The starting design was a helical minibinder of 65 residues, set against a nuclear transport factor 2 family protein from Gammaproteobacteria.

Target sequence: MSQNAGTHDLQAVQAILMQYFDGLHRADTQKLSSIFDPHARLYAPGVRRSKKQWLELVANRPVPEALGHPFAYQVLSIELCGEQAMAKVSCPLLGRQFIDYLGLLKEDGDWRIVSKLYADNPFTPLNKTEEKPCHT

Starting design: SEEEREKELIADLWELAILEAPGEYDPKAAKEYKKLKKKLIKKHGYTKKFRKEFKKIQKIMKHIS

Predicted starting complex, target first:
Amino acid sequence: MSQNAGTHDLQAVQAILMQYFDGLHRADTQKLSSIFDPHARLYAPGVRRSKKQWLELVANRPVPEALGHPFAYQVLSIELCGEQAMAKVSCPLLGRQFIDYLGLLKEDGDWRIVSKLYADNPFTPLNKTEEKPCHT
Amino acid sequence: SEEEREKELIADLWELAILEAPGEYDPKAAKEYKKLKKKLIKKHGYTKKFRKEFKKIQKIMKHIS
Repeated sequence: MSQNAGTHDLQAVQAILMQYFDGLHRADTQKLSSIFDPHARLYAPGVRRSKKQWLELVANRPVPEALGHPFAYQVLSIELCGEQAMAKVSCPLLGRQFIDYLGLLKEDGDWRIVSKLYADNPFTPLNKTEEKPCHT
Repeated sequence: SEEEREKELIADLWELAILEAPGEYDPKAAKEYKKLKKKLIKKHGYTKKFRKEFKKIQKIMKHIS
């Protein structure tokens, strides 16, 4: 039971992450809304967005799938602890190379993303070639 | 029509901004960005509308995720 409960939770979080990638790729705001907590907040350097503000951006930007961009999103790690999880994912999106740290909570049997901490983490600087510490 | 020209401008400026991002880090993309920008300025004119709309899209693109 406890091992199976942990396996079910990991599978549920992984399913949320696949829905997240699909939602980004197809700009599916209904799918994205369903996996994000109503009070979720999104944070990047200099940026603080509500869920509503973010979904409006998704709705009003080019759709990666329609542009023929590759589906190249990846789960880099998942740390699961009881009713909380932190997922690190790679999102090459519309020409940028985002790394997202997604905080998730399980509430009333359902997992939802409650926080997204993200930044563009390019792997090849234009002016000089340096390896960045940010990896998979 | 004017509506068709505006839609084409906005679509072209999105393409330019999407190419601009990897150009910050990839010399080949930077070269293609400059080439595309020159082409789009020739196509649409380097008008106040061109510059205003591109700047708006660039702000969105900075944290598009």

The binder met the target in two places. Along its first helix, Trp14 lay against the target's Arg61 and Pro62, while Ile18, Ala21 and Pro22 followed the target's Leu94 to Arg96. Binder residues Glu24, Tyr25 and Pro27 met the target loop running from Pro122 to Leu126. At the binder's other end, Met61 touched the target's Leu94, and a short tail of His63, Ile64 and Ser65 reached strand residues including the target's Val47, Phe98, Lys116 and Tyr118.

All structures and outcomes described here were predicted by computer, and none was tested experimentally. Each mutant was built on and compared with the template, meaning the best design up to that point, and replacements always refer to the binder.

The first mutant carried p.Ala30Lys, in the second helix, where alanine only grazed the target's Leu126. It ranked about the same, and the template stayed. Lysine found no lasting partner, which suggested a position at the margin of the interface.

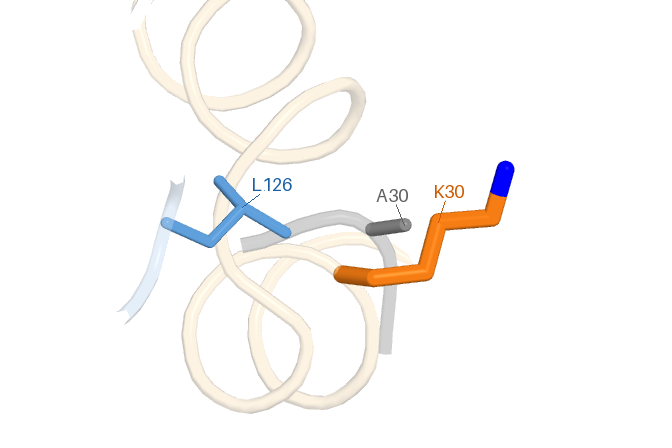
The p.Ala30Lys site near the target's Leu126, with the old side chain in gray, the new one in orange and target residues in blue. In every panel, a dashed line is a polar contact in that particular model; a bond that most other predictions lack is treated as absent in the text.

The replacement p.Ile64Leu altered a tail residue that lay against the target's Arg61, Leu94 and Phe98 and hydrogen-bonded to Arg61 through its backbone. Predicted affinity was essentially unchanged, and isoleucine was retained. Leucine reached the same neighbors, though the hydrogen bond disappeared, as did the contact of binder Met61 with target Leu94. Similar size and hydrophobicity probably made the exchange tolerable here.

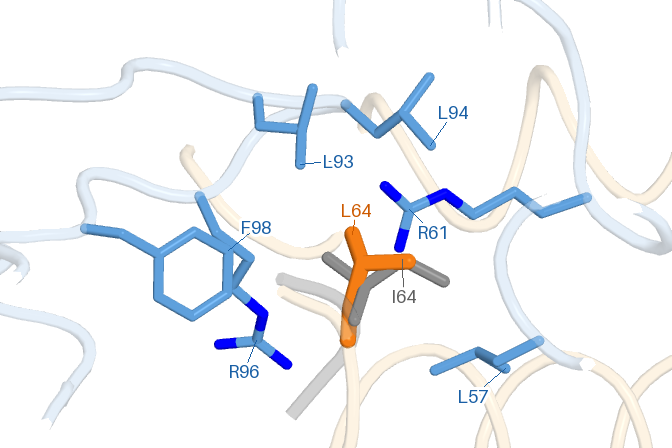
Position 64 with p.Ile64Leu, among the target's Arg61, Leu94 and Phe98.

Next came p.His63Tyr. Histidine had rested against the target's Ala44, Pro45, Val47 and Tyr118, bonding to the Pro45 backbone and, through its own backbone, to Arg49. The ranking hardly moved, so the template stood. Tyrosine covered the same surface and traded the Pro45 bond for a backbone bond to Tyr118, one ring apparently serving as well as the other.

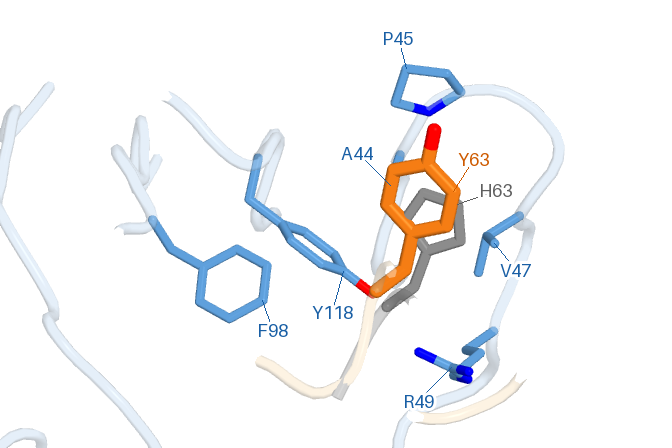
The replacement p.His63Tyr beside the target's Ala44, Pro45, Val47, Arg49 and Tyr118.

With p.Ser65Pro, the change fell on the terminal residue, which touched the target's Phe98 and Tyr118, made backbone hydrogen bonds to Trp54 and Lys116, and bonded to Lys116 through its hydroxyl. This mutant was expected to be a weaker binder and was dropped. It could not be placed reliably, so its contacts were unknown. Proline lacks a hydroxyl and restricts the backbone, and either might have disturbed the terminal bonds.

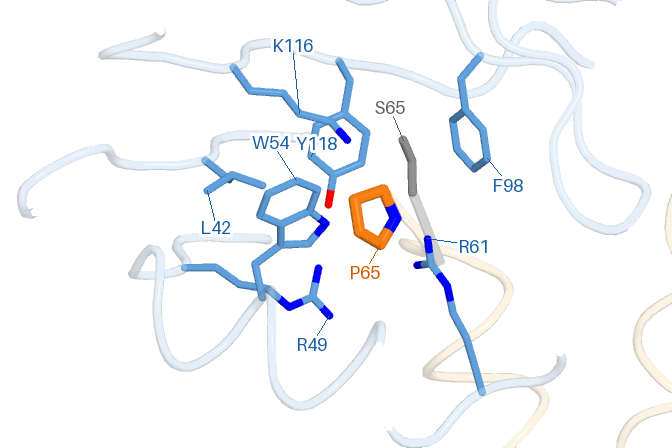
The p.Ser65Pro site with the target's Trp54, Phe98, Lys116 and Tyr118.

Two large aromatic residues of the first helix were exchanged in p.Trp14Val and p.Tyr25Asn. Tryptophan had covered the target's Arg61 and Pro62, and tyrosine its Pro122, Thr124 and Pro125. The pair ranked level with the template and was not kept. The binder shifted, with Val14 meeting the target's Pro62 and Leu67 and Asn25 holding no stable contact. Binder Ala21 and Pro22 lost their partners, but Ile18, Ile60 and Ile64 gained the target's Gly95, Arg61 and Leu93, respectively, which may have compensated.

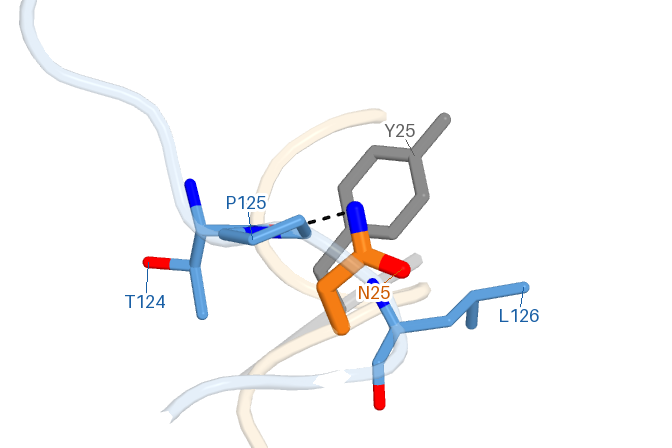
The replacement p.Tyr25Asn near the target's Thr124, Pro125 and Leu126, with the old binder laid onto the new pose.

Another mutant combined p.Met61Trp and p.His63Asn. Methionine, in the third helix, had touched the target's Leu94 and made a backbone bond to Arg96, while histidine lay across the target's Ala44, Pro45, Val47 and Tyr118. Together the replacements were expected to reduce affinity, and neither was adopted. In a shifted pose, Trp61 bonded to the target's Leu94 backbone and leaned on Arg96, but Asn63 kept only the backbone bond to target Arg49. Binder Ile64 also lost its bond to target Arg61. A loosened tail was a plausible cause, though the blame could not be divided.

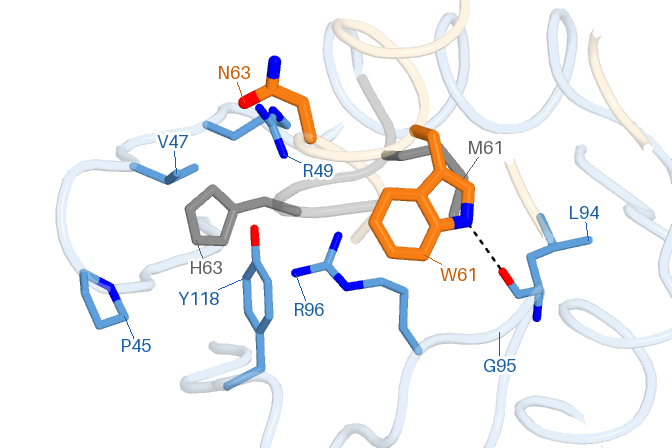
The replacements p.His63Asn and p.Met61Trp with the target's Pro45, Val47, Arg49, Leu94 and Arg96.

Charge entered the first helix with p.Pro22Glu and p.Tyr25Arg, where proline had touched the target's Gly95 and tyrosine its Pro122, Thr124 and Pro125. The mutant ranked better and became the template. Glu22 stayed against Gly95, while Arg25 met the target's Gln97, formed a salt bridge with Asp120 and bonded to the Asn121 backbone. The charge pairing could have helped, as could removing a proline from a helix, but the two were not tested apart.

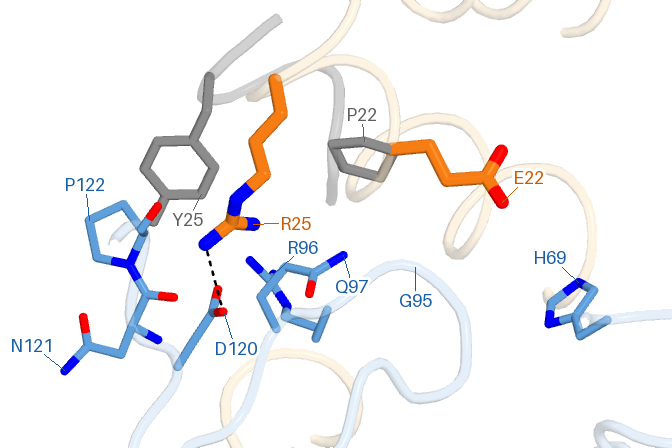
The replacements p.Tyr25Arg and p.Pro22Glu near the target's Gly95, Gln97, Asp120 and Asn121.

On that template, p.Ile64Leu was paired with p.Ser65His. Isoleucine had lain against the target's Arg61, Leu94 and Phe98, and serine had bonded to its Trp54 and Lys116. The result was expected to be a stronger binder, and both replacements were carried forward. His65 kept the backbone bonds and occupied a pocket lined by the target's Leu24, Cys91, Leu93, Phe98 and Tyr118, hydrogen-bonding there to Tyr20, Asp100 and Lys116. Binder Leu64 no longer lay against target Arg61, and binder His63 drew away from target Ala44 and Pro45. A flat ring that can both donate and accept hydrogen bonds seemed well suited to this partly oily, partly polar pocket.

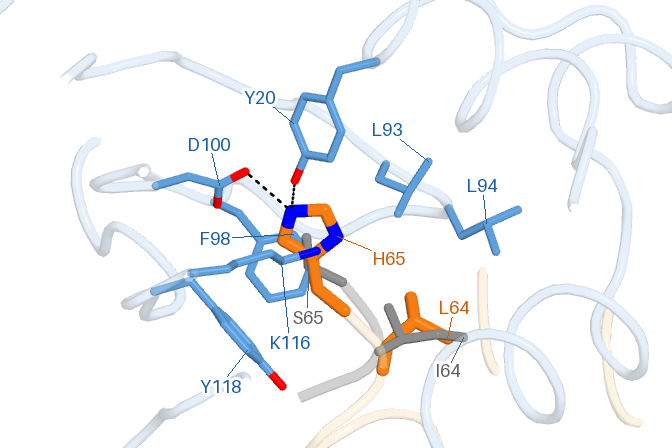
The replacements p.Ser65His and p.Ile64Leu among the target's Tyr20, Leu94, Phe98, Asp100, Lys116 and Tyr118.

The replacements p.Glu22His and p.Arg25Glu revisited the first helix. Glutamate had touched the target's Gly95, and arginine had engaged its Gln97, Asp120, Asn121 and Pro122 while sitting near the like-charged Arg96. This combination ranked worse and was set aside. His22 made a backbone bond with Gly95, but Glu25 only brushed the target's Gln97, Pro122 and Thr124. An acidic residue near target Asp120 may have been unfavorable, although the histidine could also have contributed.

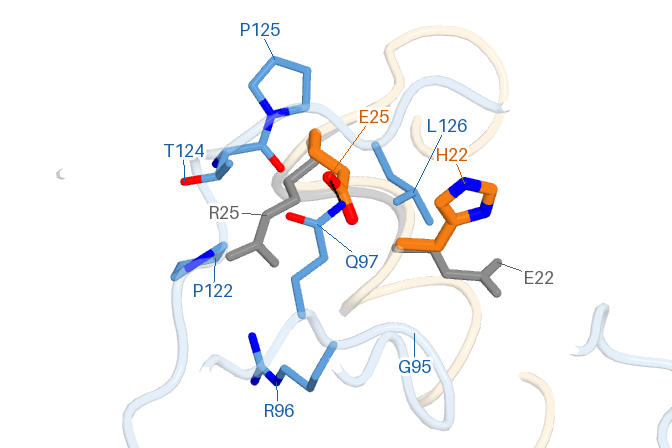
The replacements p.Arg25Glu and p.Glu22His beside the target's Gly95, Arg96, Gln97, Pro122 and Thr124.

In the tail, p.Leu64Pro and p.His65Thr replaced the leucine against the target's Leu94 and Phe98 and the histidine in the pocket. Predicted affinity fell sharply, and the template was kept. Pro64 touched only Phe98 and lost the backbone bond to target Arg61. Thr65 bonded to the target's Arg49, Lys116 and Tyr118 but no longer filled the pocket. Both positions gave up nonpolar contact, which the new bonds apparently could not offset.

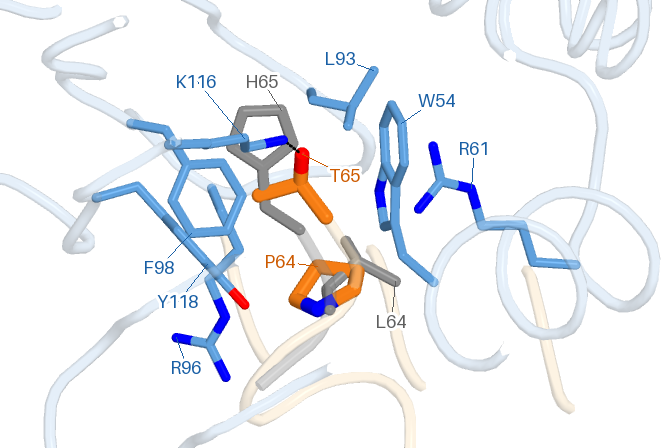
The replacements p.His65Thr and p.Leu64Pro with the target's Trp54, Arg61, Phe98, Lys116 and Tyr118.

The following mutant joined p.Ile60Thr, at a third-helix residue in faint contact with the target's Leu57, to p.His65Pro at the pocket. It ranked far worse and was discarded. Thr60 had no stable partner, and Pro65 sat against the target's Trp54 and Arg61, without the bonds to Asp100 and Lys116. Binder Leu64 lost its backbone bond to target Arg61 as well. Given how little Ile60 had touched, the vacated pocket was the likelier cause.

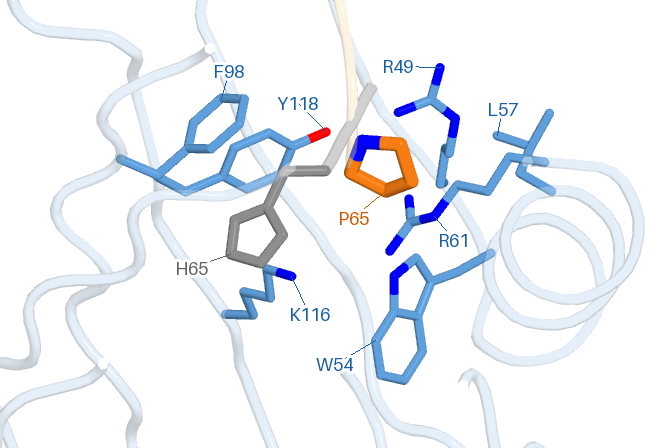
The p.His65Pro site with the target's Trp54, Arg61, Phe98 and Lys116.

Tested alone, p.His65Ile put a purely hydrophobic side chain in place of the ring that bonded to the target's Tyr20, Asp100 and Lys116. It was expected to reduce affinity, so histidine stayed. Isoleucine made only glancing contact with the target's Arg61, Leu93, Phe98, Lys116 and Tyr118, and the backbone bond of binder Leu64 was again lost. Hydrophobicity alone seemed insufficient for a pocket containing charged groups.

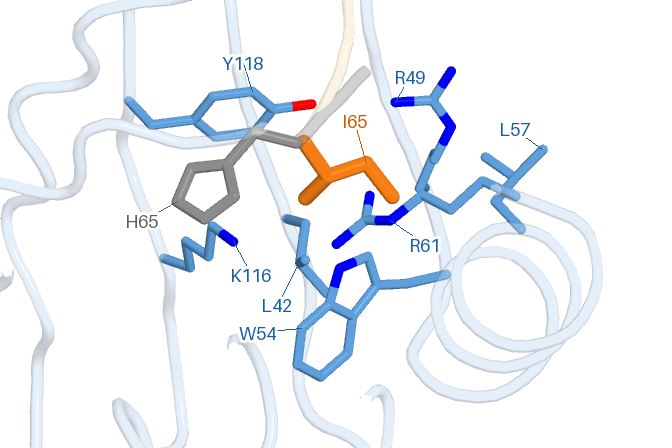
The replacement p.His65Ile near the target's Arg61, Lys116 and Tyr118.

Both contact regions changed with p.Arg25Tyr and p.His65Asn, which removed the arginine paired with the target's Asp120 and the histidine bonded to its Asp100 and Lys116. The mutant ranked much like the template, which remained in place. Tyr25 bonded to the target's Gln97 and Gly95 backbone. Asn65 preserved the bonds to the target's Trp54, Asp100 and Lys116 and touched Leu93, Phe98 and Tyr118. Its amide can donate and accept much as histidine does, which probably explained the tolerance, though opposing effects of the two replacements remained possible.

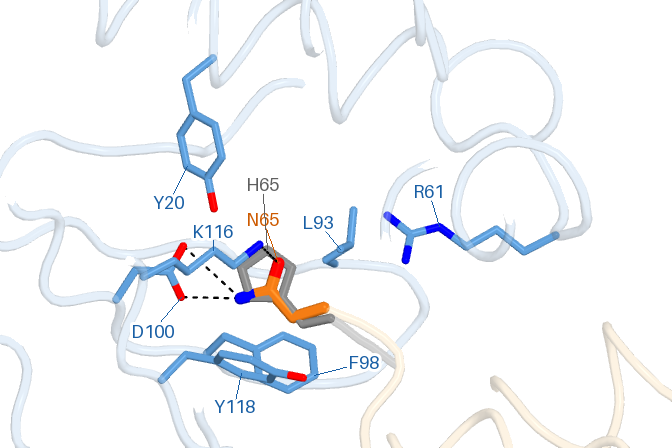
The replacement p.His65Asn among the target's Leu93, Phe98, Asp100, Lys116 and Tyr118.

The single replacement p.Leu64Ile restored the original residue where leucine touched the target's Leu94 and Phe98 and made a backbone bond to Arg61. It was expected to enhance affinity and gave the new template. Isoleucine kept those interactions and lay against target Arg61 again. The two isomers had tied alongside Ser65, so the branching of isoleucine may have mattered only with His65 seated next door. The result also pointed to histidine as the source of the earlier gain in the tail.

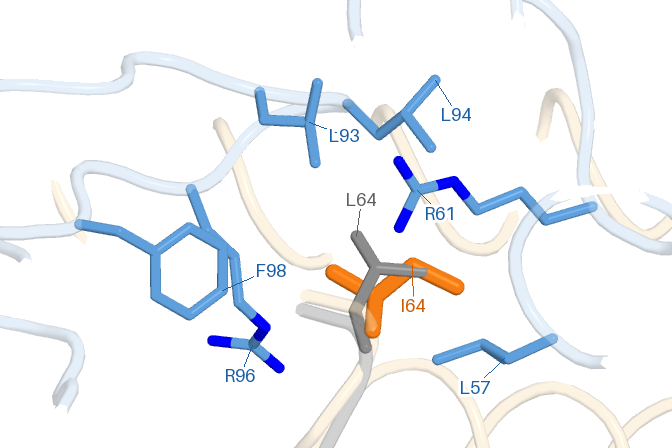
Position 64 with p.Leu64Ile, among the target's Arg61, Leu94 and Phe98.

Then p.Glu22Met was combined with p.His65Pro, changing the residues at the target's Gly95 and in the pocket. A much weaker binder was predicted, and neither replacement was kept. Met22 added contact with the target's His69, but Pro65 held only Tyr118 and a backbone bond to Arg61, while binder Ile64 lost its own bond to that arginine. Each mutant so far with a terminal proline had ranked worse, making it the probable culprit.

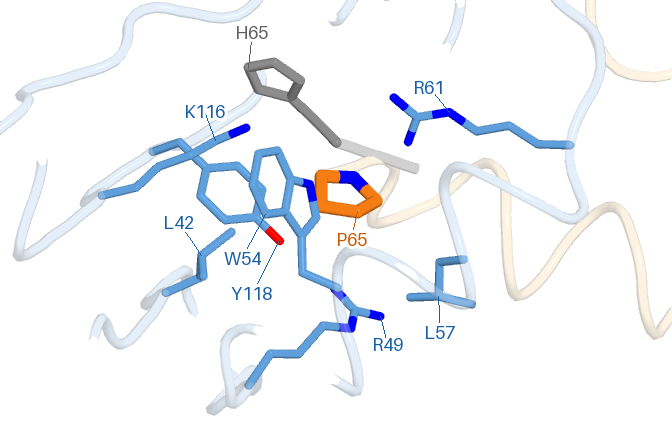
The p.His65Pro site with the target's Trp54, Arg61, Lys116 and Tyr118.

The replacement p.Ile64Trp enlarged the side chain lying among the target's Arg61, Leu94 and Phe98. It ranked far worse, and isoleucine remained. Tryptophan kept those neighbors and the backbone bond and even added the target's Pro62, so the contacts did not explain the loss. The bulky ring may have strained the fit of the tail.

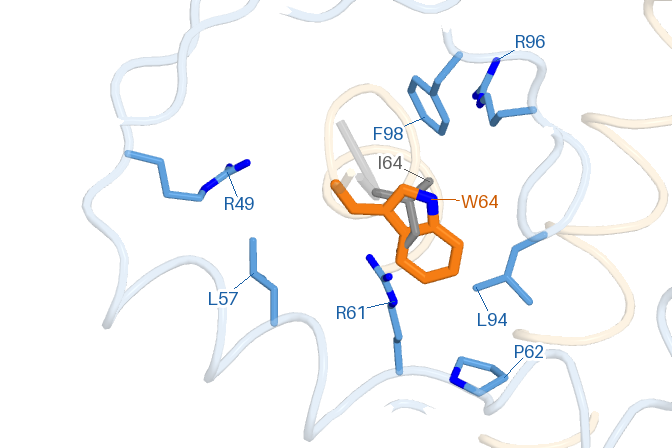
The replacement p.Ile64Trp beside the target's Arg61, Pro62, Leu94 and Phe98.

With p.His63Lys, a flexible cation replaced a histidine that by then only touched the target's Val47 and made a backbone bond to Arg49. The mutant ranked better and took over as the template. Lysine kept both interactions and added a hydrogen bond to the target's Gly46 backbone, while binder Met61 and Lys62 gained contacts with target Arg96. The long reach of lysine to a backbone carbonyl was a plausible benefit. The gain came despite losing the salt bridges from binder Glu24 to target Arg96 and from binder Arg25 to target Asp120, so neither appeared essential.

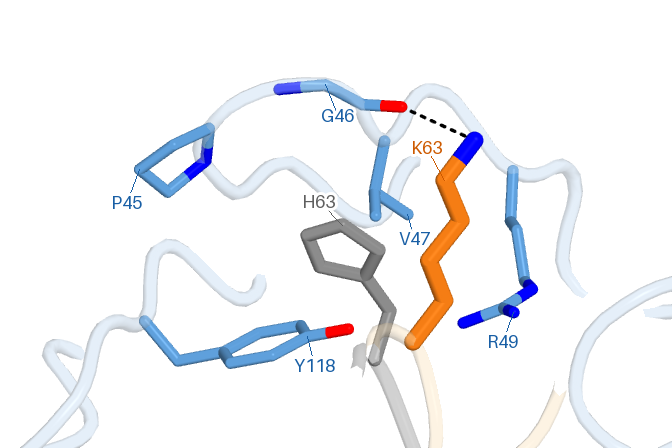
The replacement p.His63Lys near the target's Gly46, Val47 and Arg49.

Back in the first helix, p.Ile18His and p.Ala21Leu changed residues resting on the target's Leu94 and Gly95, respectively. The pair was expected to reduce affinity greatly and was dropped. No dependable pose emerged. A polar ring against Leu94 or a larger side chain against Gly95 could each have spoiled a close fit, but this remained conjecture.

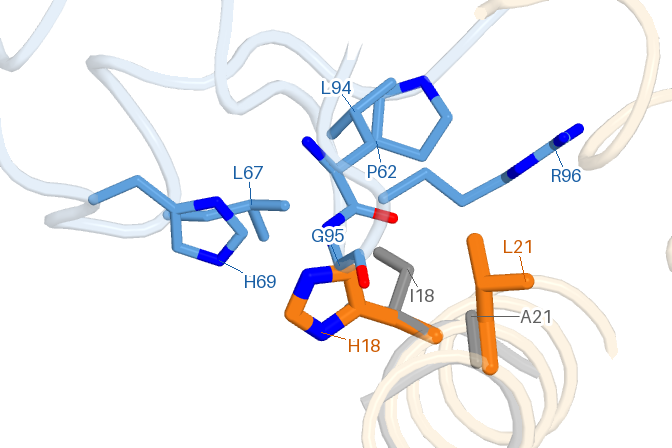
The replacements p.Ile18His and p.Ala21Leu near the target's Leu94, Gly95 and Arg96, with the mutant laid onto the earlier design's pose.

The replacements p.Gly23Tyr and p.Asp26Tyr fell near the end of the first helix and in the following loop, where both residues made backbone bonds to the target's Asn127. This mutant ranked worse, leaving the template as it was. Both bonds vanished, with Tyr23 finding no regular partner and Tyr26 just skimming the target's Pro125 and Cys134. The rings probably disturbed the local backbone geometry that held Asn127.

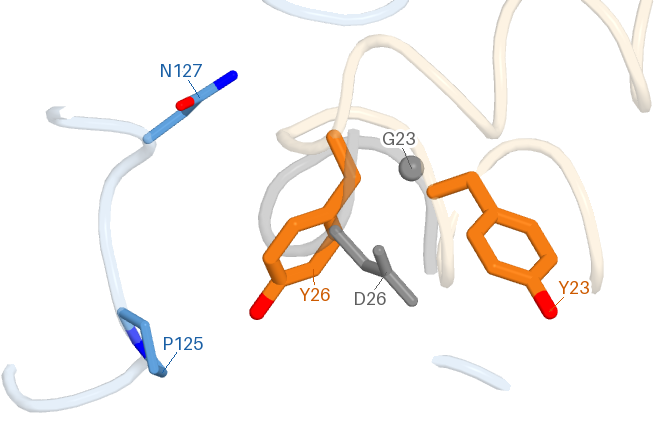
The replacements p.Asp26Tyr and p.Gly23Tyr with the target's Pro125 and Asn127.

The best design overall carried p.Pro22Glu, p.Tyr25Arg, p.His63Lys and p.Ser65His. It ranked far better than the start, and its interface was predicted with confidence.

Final design: SEEEREKELIADLWELAILEAEGERDPKAAKEYKKLKKKLIKKHGYTKKFRKEFKKIQKIMKKIH

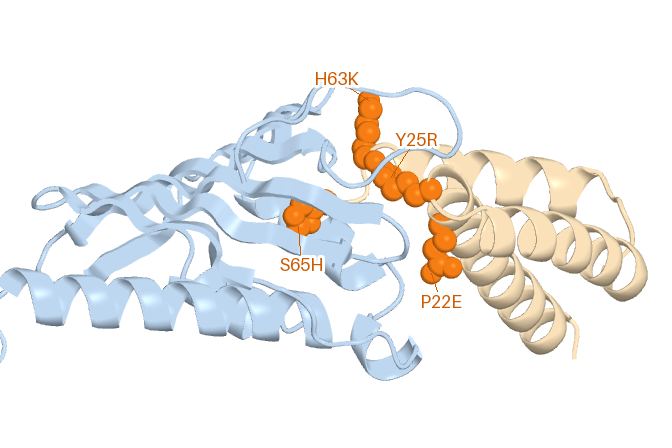
The whole final complex, with the target in pale blue, the binder in pale orange and side chains that differ from the start as orange spheres.

Above all, the predictions favored a well-seated binder tail. Position 65 called for a side chain able to hydrogen-bond with the target's Asp100 and Lys116 while fitting against Leu93, Phe98 and Tyr118. Histidine did this, asparagine looked a possible alternative, and mutants with proline, isoleucine or threonine there ranked worse. Position 64 favored a medium aliphatic residue against the target's Arg61, Leu94 and Phe98, with isoleucine ahead of leucine and tryptophan far behind. Position 63 favored lysine reaching the target's Gly46 backbone.

In the first helix, the predictions supported keeping Ile18 and the small Ala21 against the target's Leu94 and Gly95, and Gly23 and Asp26 beside its Asn127. They favored Glu22 with Arg25, the arginine finally lying along the target's Thr124 to Leu126, although these positions and position 14 allowed some variety. The changes to avoid were proline in the tail, a bulky ring at 64, the pairing of His22 with Glu25, and added bulk where the first helix ran close to the target's loops.